# Mutating a nanobody against GrpE

The target is the nucleotide exchange factor GrpE from Actinomycetes: MSGTEQGGTASDHAVETTLETTIADELLDQALAERRALVQLCLYALDRARSAGVVERLEEGLAAIGVTAVRPDGERFDPSRHEAGGTVPTPDASLDGVVAETEVVGFADRGRTLRAPIVTVYTAR

The starting nanobody, numbered sequentially along its chain: EVQLVESGGGVVQPGGSLRLSCVASRIDYSLDIAAWYRQTPGNQRDWLATILDSGTTYYADSVKGRFTVSRDNAKNTVYLQMNSLRPEDTALYYCRDDPNRYWGQGTLVTVSS

Structure prediction before any mutation:
């Protein structure tokens, strides 16, 4: 319970309100930084998980806080949002520039990219 | 070890044009997916354009319509034609072979009167 028994002039109230806002902002900044650090640890663990069940559980937990997996298989390759890790030739011209496979899953945090997926891209030959 | 060599940078007036080139240092190395980036001091590299070995191209919105990426597979060379240059295009320009993550050393483009 915070102590708010200070004097009631407009100047005193403005000073107290400013200090309380500053402290709240600092605590929020710290919590967001710690959240980002924990998310990065989860991604590190996810990349090294040896079982599909562990991967699924990490992804579910991340999704619950707004950190969602990005697997653009079958979508058009978009170099602004995807990294190419390789190509696969195809005789089908309609597949040129289509993502064949996600090699490393990407992640977004409430719509902001944390890491781009690494994908294999079809190329027409 | 493969090095990518960018060339064609220089000083140009606003509204001018430059053509950049990117070639691998080894004749037996082929560029699969080639991309151009640029960087100003203190900032991350910005993606500009990508070209697949099929010839399909992609452009960032900031340069679409002004920049054209092309390739000559016989010469193992990728080009960036830059038209209607603006002072904000001043940067160090890099090419990259995306599947293999090779960077060039960059070529400086300065757009100023």
């Amino acid at each position: 319970m915070s102590g708010t028994e200070q004097g009631g002039t407009a100047s005193d109230h403005a000073v107290e309100t400013t200090l309380e806002t500053t402290i709240a902002d600092e605590l929020l900044d710290q919590a967001l930084a710690e959240r980002r650090a924990l998310v990065q640890l989860c991604l590190y663990a996810l990349d090294r998980a040896r079982s599909a069940g562990v991967v699924e559980r990490l992804e579910e937990g991340l999704a619950a806080i707004g950190v969602t997996a990005v697997r653009p298989d079958g979508e058009r390759f978009d170099p602004s949002r995807h990294e190419a890790g390789g190509t696969v030739p195809t005789p089908d011209a309609s597949l040129d520039g289509v993502v064949a496979e996600t090699e490393v899953v990407g992640f977004a945090d409430r719509g902001r990219t944390l890491r781009a997926p690494i994908v294999t891209v079809y190329t027409a030959r | 070890e493969v090095q990518l060599v960018e060339s064609g940078g220089g000083v140009v007036q606003p509204g001018g044009s430059l053509r950049l080139s990117c070639v691998a240092s080894r004749i037996d190395y082929s560029l699969d997916i080639a991309a151009w980036y640029r960087q100003t001091p203190g900032n991350q590299r910005d993606w500009l354009a990508t070209i697949l070995d099929s010839g399909t191209t992609y452009y960032a919105d900031s340069v679409k319509g002004r920049f054209t990426v092309s390739r000559d597979n016989a010469k193992n060379t990728v080009y960036l034609q830059m038209n209607s240059l603006r002072p904000e295009d001043t940067a160090l320009y890099y090419c990259r072979d995306d599947p293999n993550r090779y960077w060039g050393q960059g070529t400086l483009v300065t757009v100023s009167s």

All structures and effects on binding come from a predictive model, not from measurement.

## Mutant 1: aspartate 32 to glutamate, tyrosine 58 to phenylalanine

Taken together, these mutations appear to favor predicted binding. Binder Asp32 has no steady partner, whereas the longer Glu32 hydrogen-bonds to target Thr87. Phe58 sheds a hydroxyl but keeps its ring against target Phe77 and Pro79. Either mutation could be responsible, and both carry forward in the new incumbent, the best design so far.

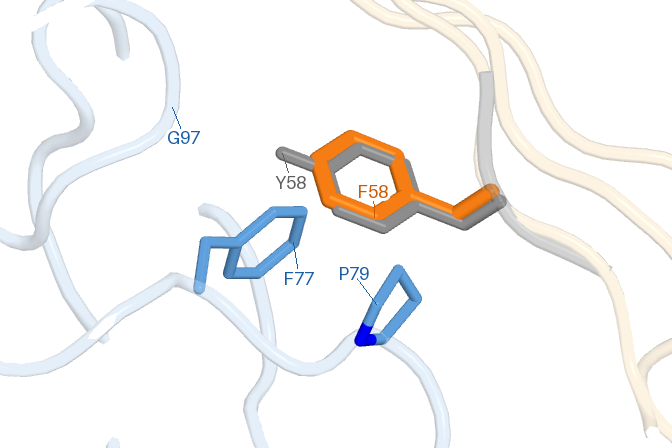
Tyrosine 58 to phenylalanine, old side chain gray and new orange, with target Phe77, Pro79 and Gly97 in blue. Here and below, any dashes link polar atoms that lie close in one sampled model; only those that persist from model to model count as bonds in the text.

## Mutant 2: serine 54 to leucine, phenylalanine 58 to methionine

This pair greatly weakens predicted binding. Leucine cannot reproduce binder Ser54's hydrogen bond to target Asp96, and methionine offers no ring to target Phe77 and Pro79. The mutant has no reliable placement, so either explanation is an inference.

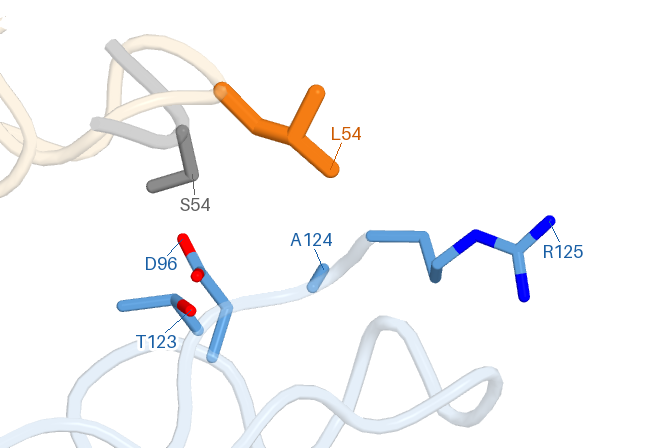
Serine 54 to leucine, with target Asp96, Thr123 and Arg125.

## Mutant 3: isoleucine 33 to valine, aspartate 98 to tyrosine

Where both mutations are made, modelled affinity falls steeply. Binder Ile33 touches target Ala84 and Thr87, but the shorter valine keeps only Ala84. Tyr98 rests on Ala84, which aspartate merely grazes. Binder Pro99 leaves target Gly86, and new contacts from binder Asp53 to target Thr87 and binder Ser54 to target Thr123 evidently do not compensate.

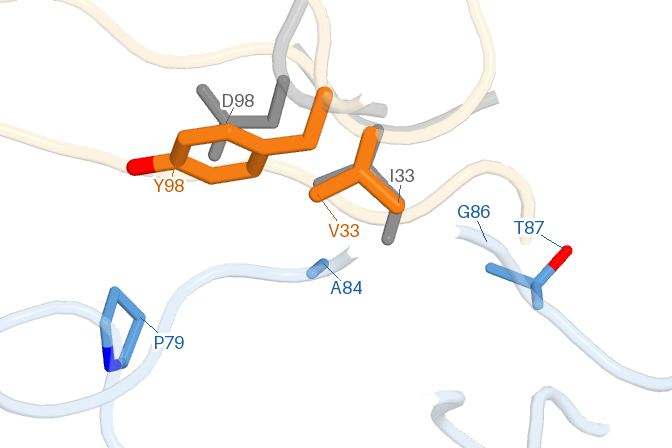
Isoleucine 33 to valine and aspartate 98 to tyrosine, with target Ala84, Gly86 and Thr87.

## Mutant 4: phenylalanine 58 to tyrosine, proline 99 to leucine

As a pair, these appear roughly binding-neutral in the model, and the incumbent stays. Tyr58 adds contact with target Arg76 and a hydrogen bond to the target's Gly97 backbone. Leu99 reaches target Ala84, whose backbone now bonds to binder Arg101. Losses may offset these gains: binder Asp53 leaves target Thr123, and binder Arg96 loses its salt bridge to target Glu83.

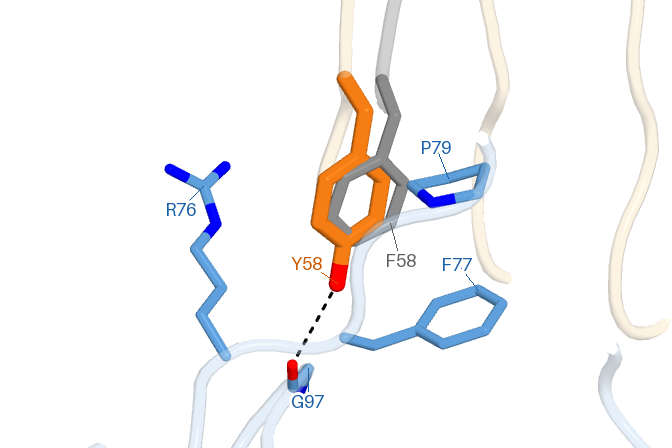
Phenylalanine 58 to tyrosine, with target Arg76, Phe77, Pro79 and Gly97.

## Mutant 5: proline 99 to glutamine

This CDR3 mutation weakens predicted binding. Like proline, Gln99 lies against target Gly85 and Gly86, and binder Arg101 gains a hydrogen bond to the target's Ala84 backbone. The contacts do not explain the decline, though a flexible, polar side chain may cover glycines less favorably.

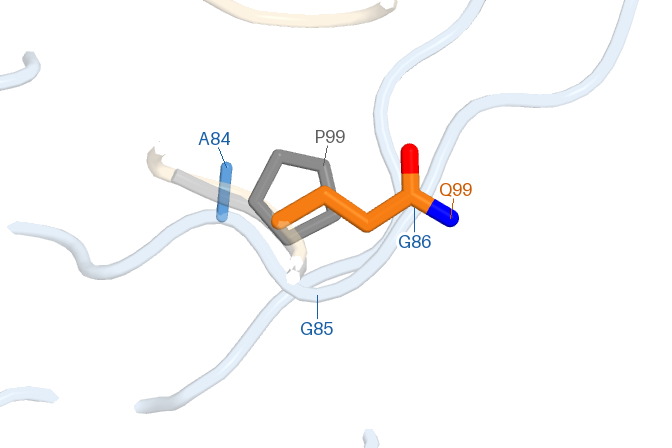
Proline 99 to glutamine, with target Ala84, Gly85 and Gly86.

## Mutant 6: leucine 52 to tryptophan

With tryptophan at this CDR2 position, computed affinity drops sharply. Binder Leu52 sits against target Phe77 and Thr123, while the mutant finds no convincing binding mode. The indole may be too bulky for that space.

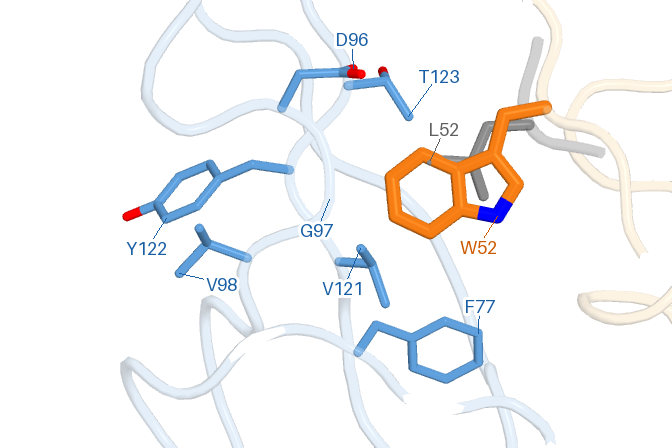
Leucine 52 to tryptophan, with target Phe77, Val121 and Thr123.

## Mutant 7: serine 54 to asparagine, arginine 101 to glutamate

Together, these appear to strongly disfavor predicted binding. In the incumbent, Ser54 hydrogen-bonds to target Asp96 and Arg101 forms a salt bridge with target Glu83. The mutant cannot be placed with confidence. Repulsion between the glutamates is plausible, but the larger Asn54 could also contribute.

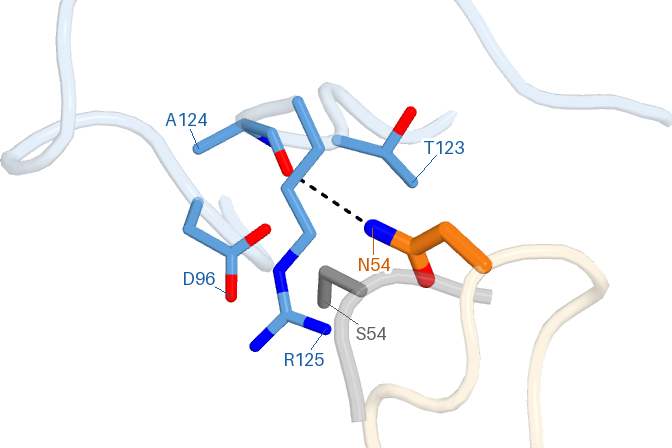
Serine 54 to asparagine, with target Asp96, Thr123 and Arg125.

## Mutant 8: threonine 56 to serine

This mutation has essentially no effect on predicted binding and is not kept. Both side chains hydrogen-bond to target Asp96, suggesting that the hydroxyl does the work at this CDR2 position and threonine's methyl is dispensable.

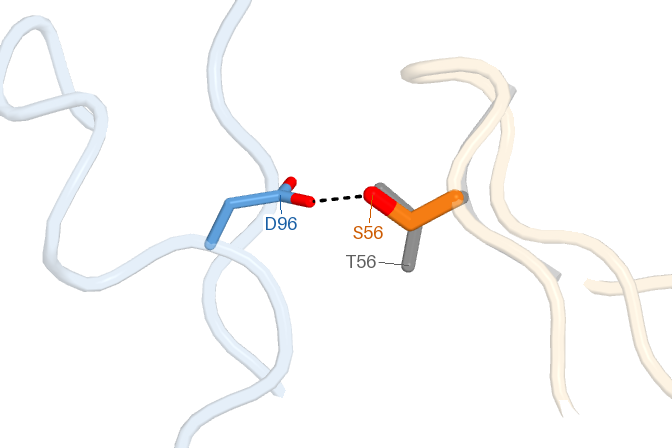
Threonine 56 to serine, with target Asp96.

## Mutant 9: leucine 52 to glutamine

Where glutamine replaces this leucine, expected affinity plunges. Leucine's packing against target Phe77 and Thr123 gives way to an uncertain complex. Since glutamine is polar and tryptophan much larger, the site seems to need a hydrophobic residue of moderate size.

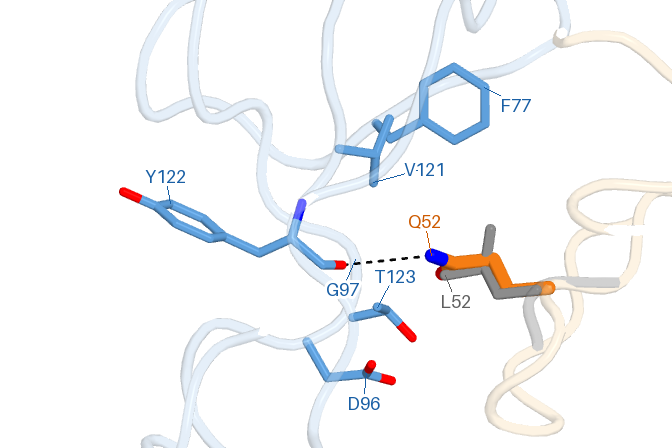
Leucine 52 to glutamine, with target Phe77, Val121 and Thr123.

## Mutant 10: phenylalanine 58 to leucine, proline 99 to leucine

In combination, these appear to heavily disfavor modelled binding. Leu58 keeps target Pro79 but loses Phe77, and binder Leu52 and Asp53 both leave target Thr123. Binder Leu99 and Arg101 again gain target Ala84. Because Leu99 is tolerated alongside Tyr58, the missing aromatic ring is the likelier cause.

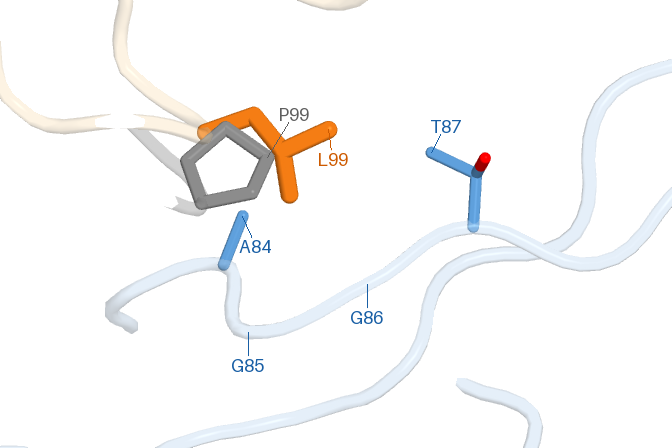
Proline 99 to leucine, with target Ala84 through Thr87.

## Mutant 11: proline 99 to methionine

Methionine here weakens computed binding. It retains target Gly85 and Gly86 and extends to Thr87, while binder Arg101 bonds to the target's Ala84 backbone. These added contacts leave the result unexplained; ordering a flexible chain may cost more than they return.

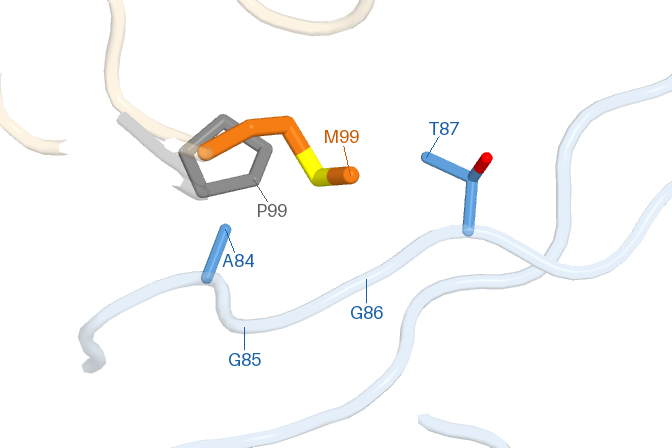
Proline 99 to methionine, with target Ala84 through Thr87.

## Mutant 12: phenylalanine 58 to proline, arginine 101 to glycine

With both mutations, predicted affinity falls far below the incumbent's. They remove the ring facing target Phe77 and Pro79 and a charge paired with target Glu83, and no trustworthy complex emerges. Either loss, or a disturbed backbone, could be responsible.

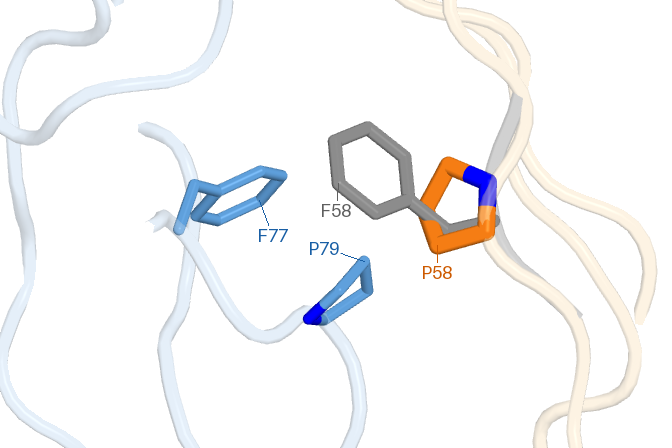
Phenylalanine 58 to proline, overlaid on the incumbent's pose, with target Phe77 and Pro79.

## Mutant 13: phenylalanine 58 to glycine

Taken on its own, this mutation appears to strongly disfavor predicted binding. Glycine has no side chain to cover target Phe77 and Pro79, and the binder's position becomes uncertain. This supports the ring's role as an anchor, although added backbone flexibility may also matter.

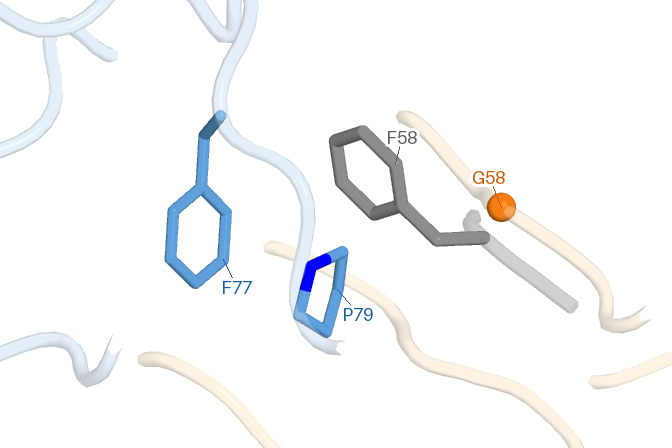
Phenylalanine 58 to glycine, with target Phe77 and Pro79.

## Mutant 14: isoleucine 33 to alanine

This CDR1 mutation greatly weakens modelled binding. Isoleucine spans target Ala84 and Thr87, whereas alanine only brushes Ala84. Valine also loses Thr87 in mutant 3, so isoleucine's reach seems important.

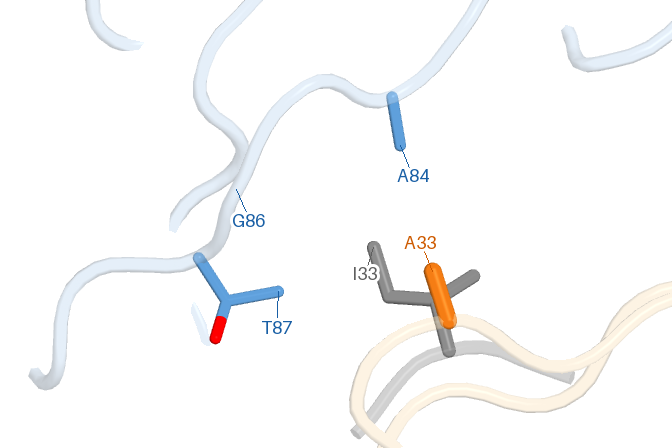
Isoleucine 33 to alanine, with target Ala84, Gly86 and Thr87.

## Mutant 15: serine 54 to methionine, proline 99 to tyrosine

Where these two are introduced, expected affinity drops steeply. The hydroxyl that binder Ser54 offers target Asp96 disappears, and a bulky ring replaces the proline beside target Gly85 and Gly86. As with the earlier Ser54 replacements, no dependable arrangement results, but each comes with a second mutation.

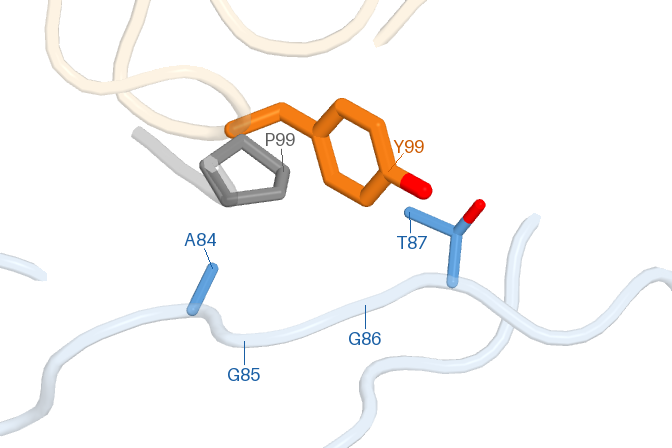
Proline 99 to tyrosine, with target Ala84 through Thr87.

## Mutant 16: phenylalanine 58 to tyrosine, proline 99 to valine

Jointly, these appear about neutral for predicted binding, leaving the incumbent unchanged. Tyr58 preserves the packing against target Phe77 and Pro79. Val99 keeps target Gly86 but loses Gly85, perhaps balanced by binder Arg101 bonding to the target's Ala84 backbone.

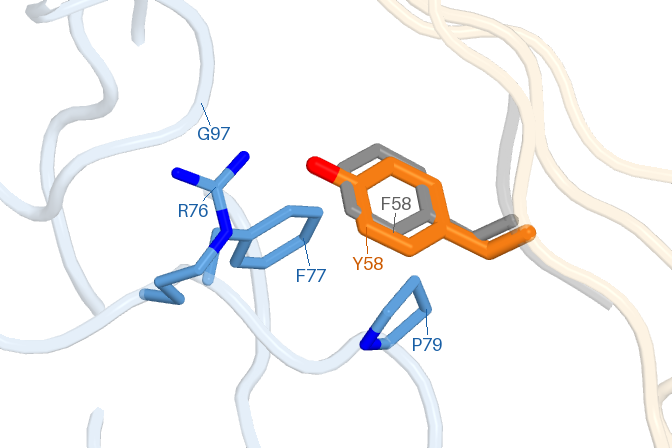
Phenylalanine 58 to tyrosine, with target Arg76, Phe77, Pro79 and Gly97.

## Mutant 17: proline 99 to isoleucine

Isoleucine here improves predicted binding, and this mutant becomes the incumbent. Ile99 keeps target Gly85 and Gly86 and adds Ala84. A branched hydrophobic chain may cover this stretch better than flexible glutamine or methionine, or the shorter valine. Leucine touches the same residues but appears only in double mutants, preventing a direct comparison.

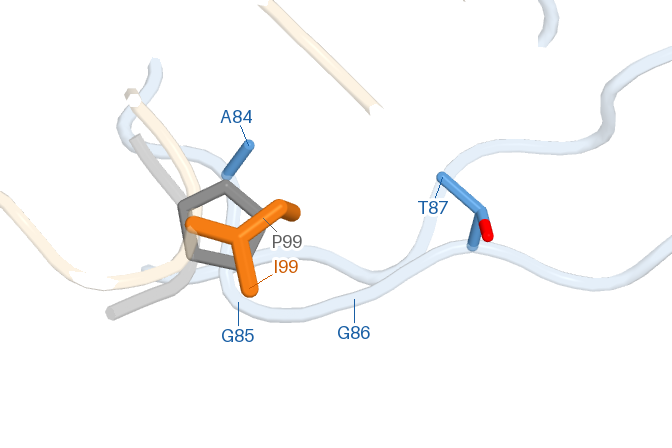
Proline 99 to isoleucine, with target Ala84 through Thr87.

## The final design and what GrpE wants

The best design overall carries Glu32, Phe58 and Ile99: EVQLVESGGGVVQPGGSLRLSCVASRIDYSLEIAAWYRQTPGNQRDWLATILDSGTTFYADSVKGRFTVSRDNAKNTVYLQMNSLRPEDTALYYCRDDINRYWGQGTLVTVSS

Its predicted binding is far better than the starting nanobody's, with moderate confidence in the modelled interface.

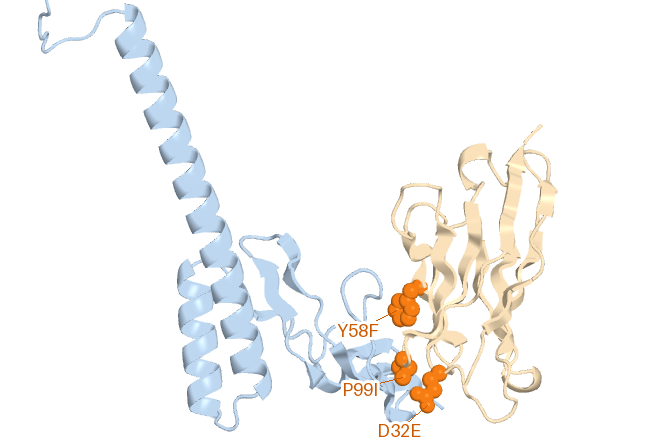
The final complex, with GrpE pale blue, the binder pale orange and the mutated side chains as orange spheres.

In CDR2, the predictions favor an aromatic ring at position 58 against target Phe77 and Pro79, and a medium-sized hydrophobic leucine at 52 beside target Thr123. Binder Trp47 and Thr50 also contact Pro79 but are untested. Along target Ala84 to Thr87, the model prefers isoleucine at binder positions 33 and 99. Binder Glu32 adds a hydrogen bond there, though its benefit is not separated from that of Phe58.

The favored designs also meet the target's charges with polar partners: small hydroxyl residues at 54 and 56 for target Asp96, and arginines at 96 and 101 for target Glu83. In the final model, binder Asp53 engages target Thr123 and Arg125. These preferences rest mostly on contacts and double mutants, so they are less certain.

The predictions argue against shortening binder Ile33, making position 52 bulky or polar, removing the aromatic ring at 58, and placing glutamine or methionine at 99. More tentatively, they discourage replacing binder Ser54 or Arg101.